Substitutions in a Helical Minibinder Against an ArsR-Type Domain from Methanocorpusculaceae

The target is an HTH arsR-type domain-containing protein from Methanocorpusculaceae, and the sequence used here may be only one domain of it. Proteins of the ArsR family are typically DNA-binding transcriptional regulators. Every structure, contact and binding outcome below is computed; none comes from an experiment.

Target sequence: MTEQIFKALGDATRLRIVALLMQRELCVCEVMDCLDLSQPNASRHLTILKNAGVLSGRKQAQWAYYKISETFPEELYQYLSKTAPEIPGYAAAIERLHNSTAAEKCGCTHEEKKS

The binder is a 79-residue helical minibinder. Starting design: DDDDEDEAALEAMARELAREYGVDDDQVQVFLLIARFFAHVVLRRFGPEEEDEEERRERIFEMLFDLIEDEAEDLVEQQ

Modelled complex:
Amino acid sequence: MTEQIFKALGDATRLRIVALLMQRELCVCEVMDCLDLSQPNASRHLTILKNAGVLSGRKQAQWAYYKISETFPEELYQYLSKTAPEIPGYAAAIERLHNSTAAEKCGCTHEEKKS
Amino acid sequence: DDDDEDEAALEAMARELAREYGVDDDQVQVFLLIARFFAHVVLRRFGPEEEDEEERRERIFEMLFDLIEDEAEDLVEQQ
């Protein structure tokens, strides 16, 4: 179990994905935009992280949303949160997230409009 | 403390292996962050109760080696 988390986090792209999701819940399109990933590549990484227990996913309408799992070990979360700025590409990814309009362009926004 | 010595040993190993496998220093920083987590949190809190410190160090090294090897394969595929 702990080895799964270690291997899942031992990829530069997956570590950047985790850093983004520590900011807020994101859909696949937002992850793709922030990190310049193809949909199959982004989905593969997100699935690996979910299967390792790092992320939880939910389906809302036709979109998949991801967040850091509530079962993710608290000590790991705190350690990663403190060290995330050391991840290569962290600042650029966070800046892209803050400026991102990918959810609106992709249509993976909230479903509040139609109740 | 012995935790500081373990971190230094892991860092030295990771950098040597990364050079042997052609992994960039930026990507090594990612692996070191995860290796530090493994050493400080996982092995202290979740390590097998029967393992020695030497066996735990060997497991950390093997895990780190696997990560560096996987990254080297990804870099080759991208180039």

The site on the target combines several surfaces. Near the start of the chain, Glu3, Phe6, Lys7 and Leu9 lie on a helix, followed by the loop residues Gly10 and Asp11 and then by Ala12, Arg14, Leu15 and Arg16 on the next helix. A later helix contributes Glu75, Leu76, Tyr79, Leu80, Thr83 and Glu86, and runs into a loop with Ile87 and Pro88. The patch is therefore greasy in places, with acidic and basic groups around it. In the starting design, helix 2 of the binder supplies most of the contacts. Its Val30, Leu33, Ile34 and Phe37 meet nonpolar target residues, while Arg36 and Arg45 form salt bridges with the target's Glu86 and Glu75. On helix 3, Arg59 pairs with the target's Glu3, but Glu71 and Asp74 sit close to the target's Asp11, which carries the same charge. Each mutant below is built on the running best and compared with it.

The first mutant carries Val30 to Ala, in the middle of helix 2. What this substitution does to binding is, by prediction, strengthen it, by a clear but not large margin. Val30 touches the target's Ala12, Leu15 and Pro88; Ala30 keeps Ala12 and adds Asp11, giving up the other two. Nearby, the binder's Asp26 gains a salt bridge with the target's Arg16, and Gln27 gains a hydrogen bond to Asp11, while Val42 and Phe46 lose their contacts with Thr2. The smaller side chain possibly leaves room for these polar contacts. Ala30 is carried forward in the new running best.

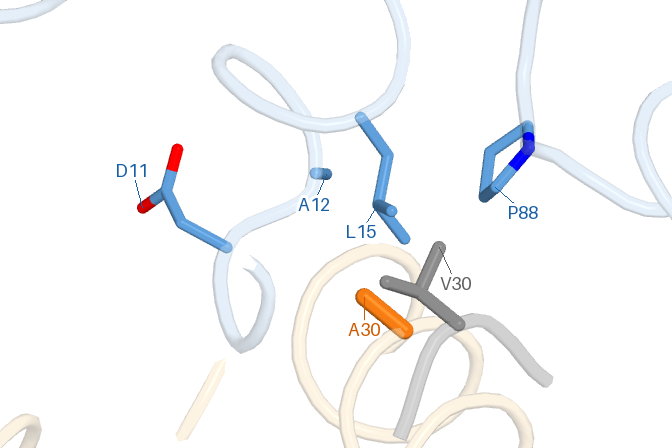
Close-up of Val30 to Ala, with the old side chain in gray, the new one in orange and target residues Asp11, Ala12, Leu15 and Pro88 in blue. Each close-up shows one of several predicted models, with close polar atoms joined by dashes; the discussion ignores those that don't recur across predictions.

The second mutant has Arg36 to Trp, on helix 2. Relative to the running best, the substitution probably binds much worse. Arg36 makes a salt bridge with the target's Glu86, and with Trp the model reaches no dependable arrangement of the two proteins. Trp is large and uncharged, so it cannot replace the charge pairing, which may be part of the problem. The running best is unchanged.

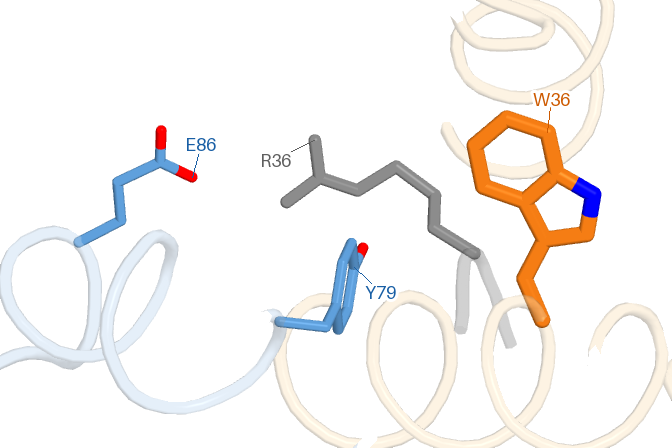
Close-up of Arg36 to Trp, with target residues Tyr79 and Glu86.

The third mutant combines Gln27 to Asn and Leu33 to Ile, both on helix 2. Introduce the pair and what you get is essentially no shift in predicted binding. Gln27 contacts Asp11, with a hydrogen bond to it and another to the backbone of the target's Ala12; the shorter Asn27 keeps only the one to the Ala12 backbone. Leu33 rests against the target's Glu86, whereas Ile33 reaches Leu15, Tyr79, Glu86 and Ile87, and its backbone hydrogen-bonds to Tyr79. Losses at one position may offset gains at the other, though the pair cannot show this by itself. Neither substitution is kept.

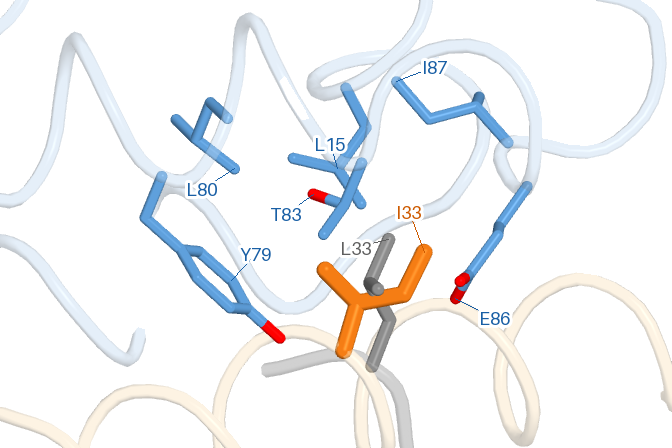
Close-up of Leu33 to Ile, with target residues Leu15, Tyr79, Leu80, Thr83, Glu86 and Ile87.

The fourth mutant pairs Asp26 to Asn with Gln27 to Glu, neighbors on helix 2. Our model suggests that the pair strongly hinders recognition of the target. Asp26 holds a salt bridge with the target's Arg16 and touches Pro88, and Gln27 bonds to Asp11 and the Ala12 backbone. After the change the predicted complex is no longer well defined. Asn26 lacks the charge to pair with Arg16, and Glu27 would bring a negative charge toward Asp11, so both changes look unfavorable, but their shares cannot be separated. The running best stands.

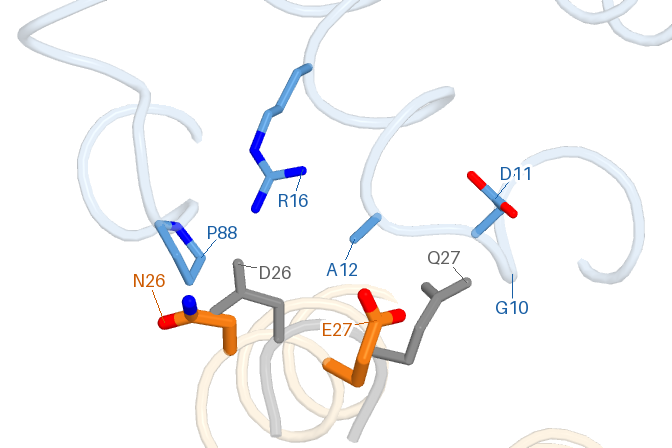
Close-up of Asp26 to Asn and Gln27 to Glu, with target residues Gly10, Asp11, Ala12, Arg16 and Pro88.

The fifth mutant carries Phe37 to Arg on helix 2. When this substitution is modeled, the complex with the target is predicted to be severely destabilized. Phe37 sits among the target's Phe6, Leu76 and Tyr79, a mostly nonpolar, aromatic group. With Arg there, no reliable placement of the binder emerges. A likely reason is that a positive charge is poorly suited to such greasy surroundings. The substitution is dropped.

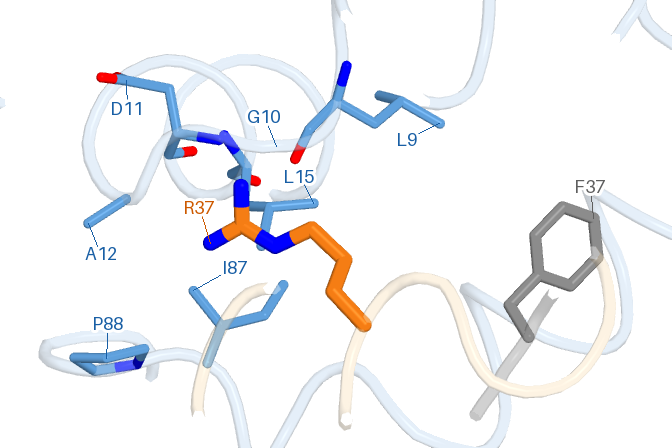
Close-up of Phe37 to Arg, the variant laid onto the earlier design's pose, with target residues Leu9, Gly10, Asp11, Ala12, Leu15, Ile87 and Pro88.

The sixth mutant joins Arg36 to His on helix 2 with Asp74 to Phe on helix 3. For this variant, the interface with the target is predicted to bind far better. The new contacts are modest: Arg36 gives up its salt bridge with Glu86, His36 only grazes Tyr79, and Phe74 makes slight contact with the target's Arg44, where Asp74 had no steady partner. Elsewhere, the binder's Ile34 gains Gly10, while its Asp66 comes near the like-charged Glu3. These contacts do not account for so large a gain, and the pair leaves the credit undivided. Both substitutions enter the running best.

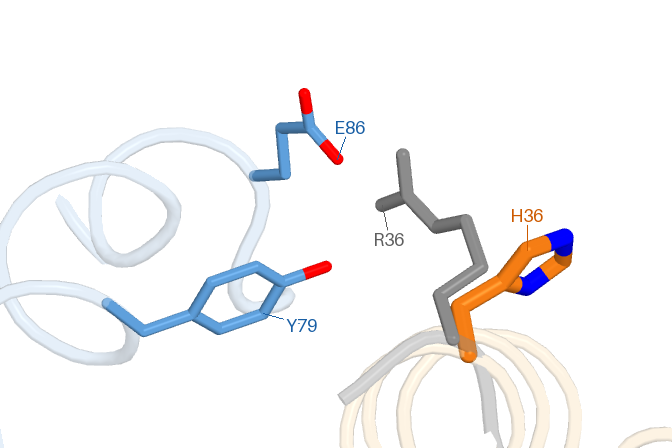
Close-up of Arg36 to His, with target residues Tyr79 and Glu86.

The seventh mutant tests Gln27 to Asn alone. What it does to binding is, by prediction, weaken it greatly. Gln27 again contacts Asp11 and hydrogen-bonds to it and to the backbone of Ala12, and with Asn27 the model cannot place the binder with confidence. The side chain is shorter by one carbon and may not reach as well. The same substitution was neutral in the third mutant, alongside Ile33, whereas here position 33 is Leu. Gln27 remains.

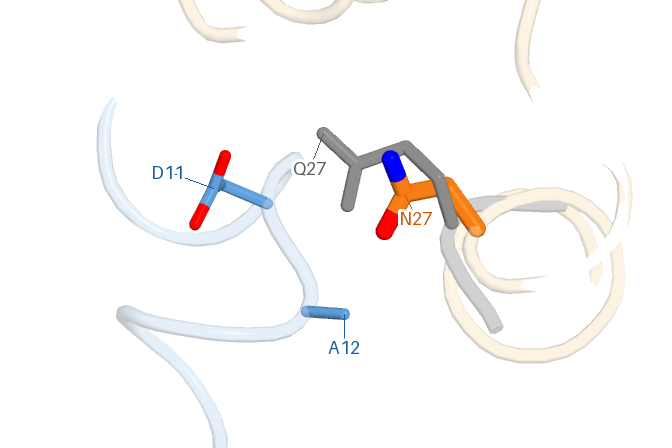
Close-up of Gln27 to Asn, with target residues Asp11 and Ala12.

The eighth mutant has Gln29 to Leu, on helix 2. Relative to the running best, it probably binds much worse. Gln29 lies against the target's Pro88, and no trustworthy pose is found once Leu replaces it. A nonpolar side chain beside a proline is not an obvious mismatch, so the contacts leave this result unexplained. Gln29 is retained.

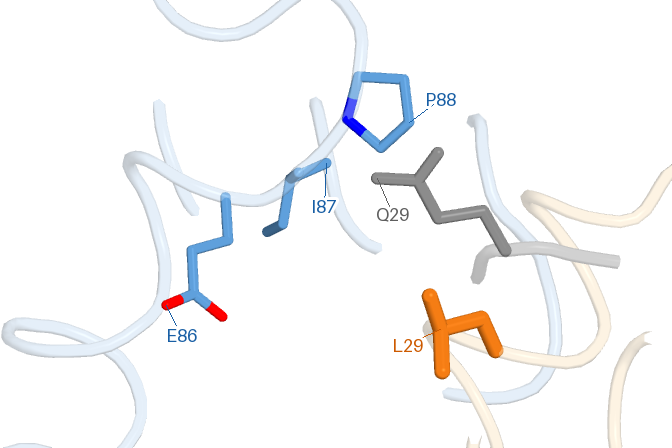
Close-up of Gln29 to Leu, with target residues Glu86, Ile87 and Pro88.

The ninth mutant combines Leu33 to Ile on helix 2 with Glu71 to Met on helix 3. Introduce both and what you get is a clear improvement in predicted binding. Leu33 touches Glu86 and Ile87; Ile33 adds Leu15 and Tyr79, plus a backbone hydrogen bond to Tyr79. Glu71 lies near the target's Asp11, a like charge, while Met71 settles against Phe6 and Gly10. Removing that repulsion probably helps, but the two substitutions are not separated, and the whole pose shifts. Phe37 gains Met1 and Glu75 while losing Leu80, and Ile34 loses Gly10 and Leu15. Both changes are carried forward.

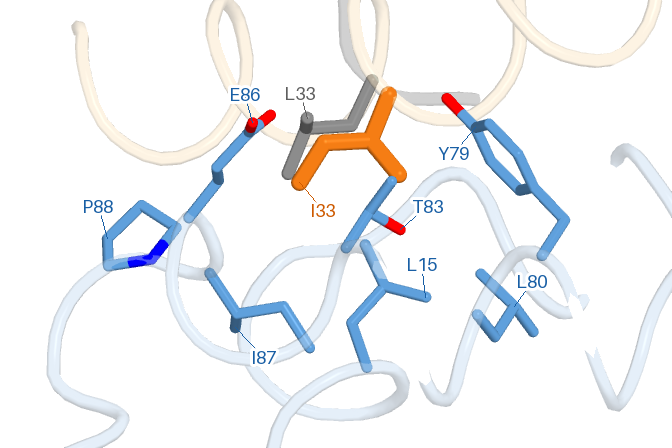
Close-up of Leu33 to Ile, with target residues Leu15, Tyr79, Leu80, Thr83, Glu86, Ile87 and Pro88.

The tenth mutant has Ala30 to Gln and Phe37 to Leu, both on helix 2. Our model suggests that the pair strongly hinders recognition of the target. Ala30 fits against Asp11 and Ala12, and Phe37 meets Met1, Phe6, Glu75, Leu76 and Tyr79. The altered binder has no well-determined position on the target. Gln30 is bulkier and Leu37 lacks the aromatic ring, and either could contribute. The running best is unchanged.

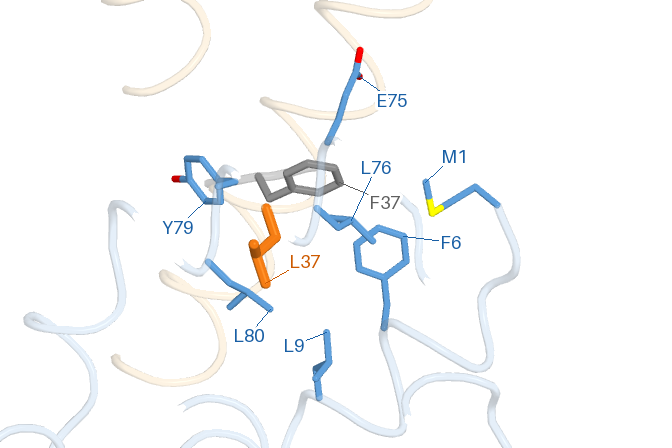
Close-up of Phe37 to Leu, with target residues Met1, Phe6, Leu9, Glu75, Leu76, Tyr79 and Leu80.

The eleventh mutant pairs Gln27 to Asn with Phe65 to Arg, on helix 3. When the two are modeled, the predicted complex with the target is essentially unaffected. Asn27 loses contact with Asp11 but keeps its hydrogen bond to the Ala12 backbone, and Ala30 picks up Leu15. Position 65 has no steady target contact before or after, which fits its apparent tolerance of a charge. The pair is not carried forward.

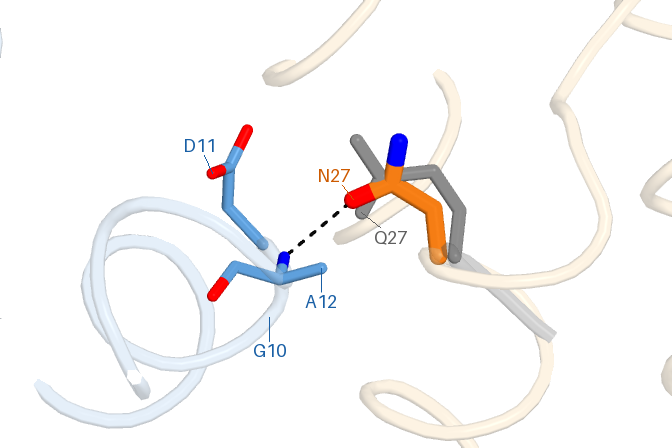
Close-up of Gln27 to Asn, with target residues Gly10, Asp11 and Ala12.

The twelfth mutant sets Gln27 to Asn beside Asp70 to Ala, on helix 3. For this variant, the interface with the target is predicted to bind far worse. Asp70 lies near the target's Glu3, a like charge, but also contacts Lys7, an opposite one; Ala70 scarcely meets either. Asp26 also loses its salt bridge with Arg16 and its contact with Pro88, and Phe31 loses Gly10. Since Asn27 is neutral beside Arg65 in the same background, suspicion falls on the loss of Asp70, perhaps through its attraction to Lys7. Both substitutions are set aside.

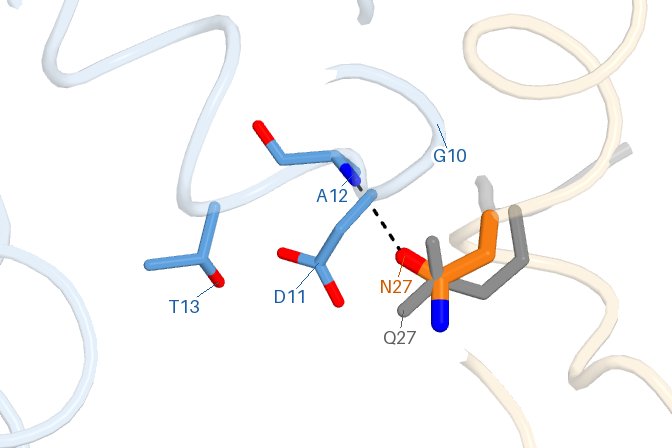
Close-up of Gln27 to Asn, with target residues Gly10, Asp11, Ala12 and Thr13.

The thirteenth mutant carries Arg44 to Trp, near the end of helix 2, and Gln78 to Ala, near the end of helix 3. What the pair does to binding is, by prediction, weaken it greatly. The binder's Arg44 forms a salt bridge with the target's Glu75. Gln78 hydrogen-bonds to the target's Arg14 and Arg44, the latter also through its backbone, and touches Ile48. The variant gives no firm binding pose. Trp cannot supply the lost charge, nor Ala the lost polar side chain, though the blame cannot be divided. The original residues stay.

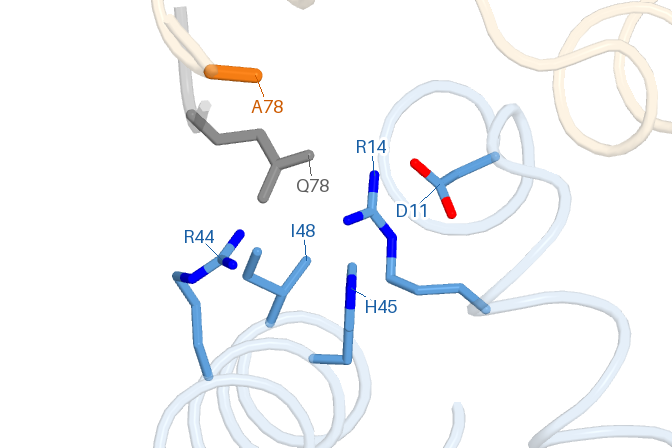
Close-up of Gln78 to Ala, the variant laid onto the earlier design's pose, with target residues Asp11, Arg14, Arg44, His45 and Ile48.

The fourteenth mutant joins Met13 to Ile, on helix 1, with Gln27 to Asn. Relative to the running best, it probably binds about the same. Position 13 has no steady contact with the target in either form, and Asn27 again keeps only the hydrogen bond to the Ala12 backbone. Gln78 loses a hydrogen bond to the target's Arg44, apparently at little cost. Neither substitution is adopted.

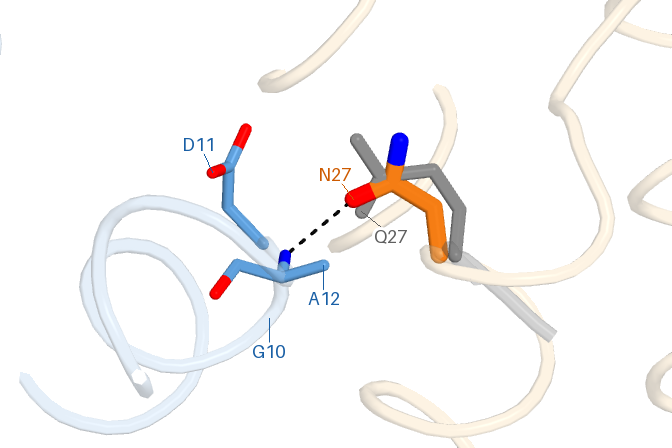
Close-up of Gln27 to Asn, with target residues Gly10, Asp11 and Ala12.

The fifteenth mutant has Asp52 to Ser, in the loop between helices 2 and 3. Introduce it and what you get is a large decline in predicted binding. Neither residue has a steady target contact, and the only recorded change is that Ile33 no longer touches Tyr79. That seems too little to explain the size of the drop, so the cause remains open. Asp52 is kept.

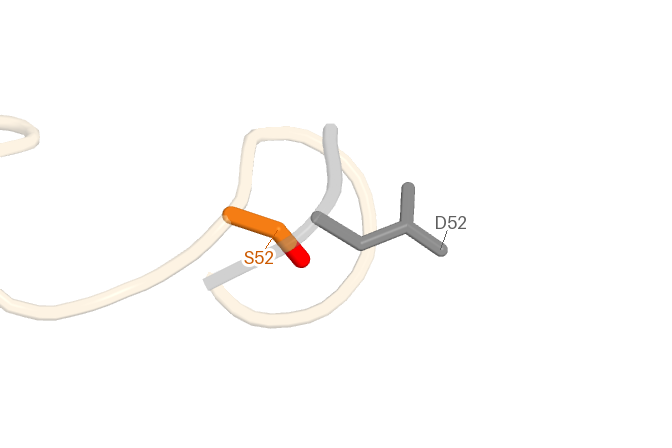
Close-up of Asp52 to Ser, with no target residue close enough to be drawn.

The sixteenth mutant returns His36 to Arg and adds Glu54 to Ala, on helix 3. Our model suggests that the pair does not appreciably affect recognition of the target. Arg36 regains the salt bridge with Glu86, where His36 only brushes Tyr79, while Gln78 loses a hydrogen bond to the target's Arg44. Position 54 has no steady target contact in either form. The restored charge pairing thus brings no visible net benefit here. The running best keeps His36 and Glu54.

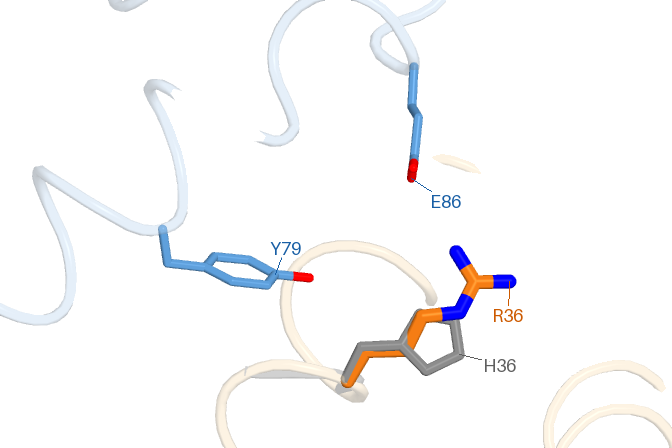
Close-up of His36 to Arg, with target residues Tyr79 and Glu86.

The overall best is therefore the ninth mutant, which differs from the starting design by Val30 to Ala, Leu33 to Ile, Arg36 to His, Glu71 to Met and Asp74 to Phe. It is predicted to bind far better than the start, with a confidently modeled interface. Final design: DDDDEDEAALEAMARELAREYGVDDDQVQAFLIIAHFFAHVVLRRFGPEEEDEEERRERIFEMLFDLIEDMAEFLVEQQ

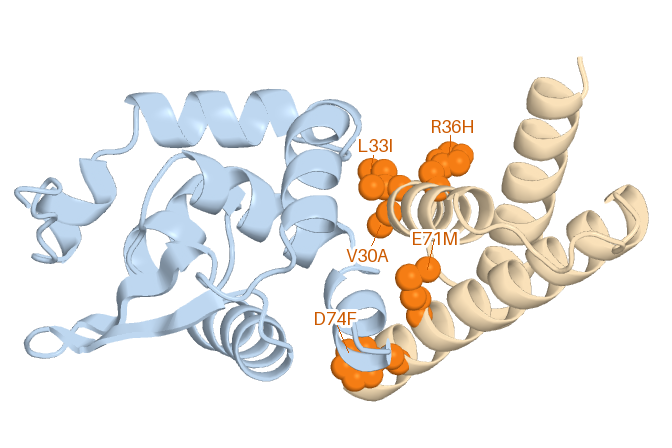
The whole final complex, with the target in pale blue, the binder in pale orange and the side chains that differ from the start as orange spheres.

For this target, the predictions favor a binder whose helix 2 carries a nonpolar center flanked by well-placed polar groups. Position 30 favors a small side chain, Ala over Val, beside Asp11 and Ala12. Position 37 appears to want an aromatic ring among Phe6, Leu76 and Tyr79: Arg is strongly disfavored there, and Leu fails in company with another change. Ile33 makes broad contacts with Leu15, Tyr79, Glu86 and Ile87, but its own share of the gain is untested.

Around this center, Asp26 suits Arg16, and the binder's Arg44 suits Glu75, although both were changed only in pairs. Gln is the safer choice at position 27: Asn fails alone beside Leu33, yet is tolerated in three combinations containing Ile33. Gln29 is best kept, for reasons the contacts do not reveal. Position 36 accepts His or Arg but not the bulky Trp.

On helix 3, the predictions favor nonpolar residues at positions 71 and 74, where the starting acids face Asp11. Met71 meets Phe6 and Gly10, and in the final design Phe74 meets Lys7 and Ile48, though each arrived with a partner. Not every acid should go, however: Asp70 probably helps through Lys7, and Asp52 matters in the model without touching the target. Gln78, with its hydrogen bonds to Arg14 and Arg44, also merits keeping. The main things to avoid are acids facing Asp11, charge in the greasy pocket around position 37, and the assumption that a residue without contacts is free to change.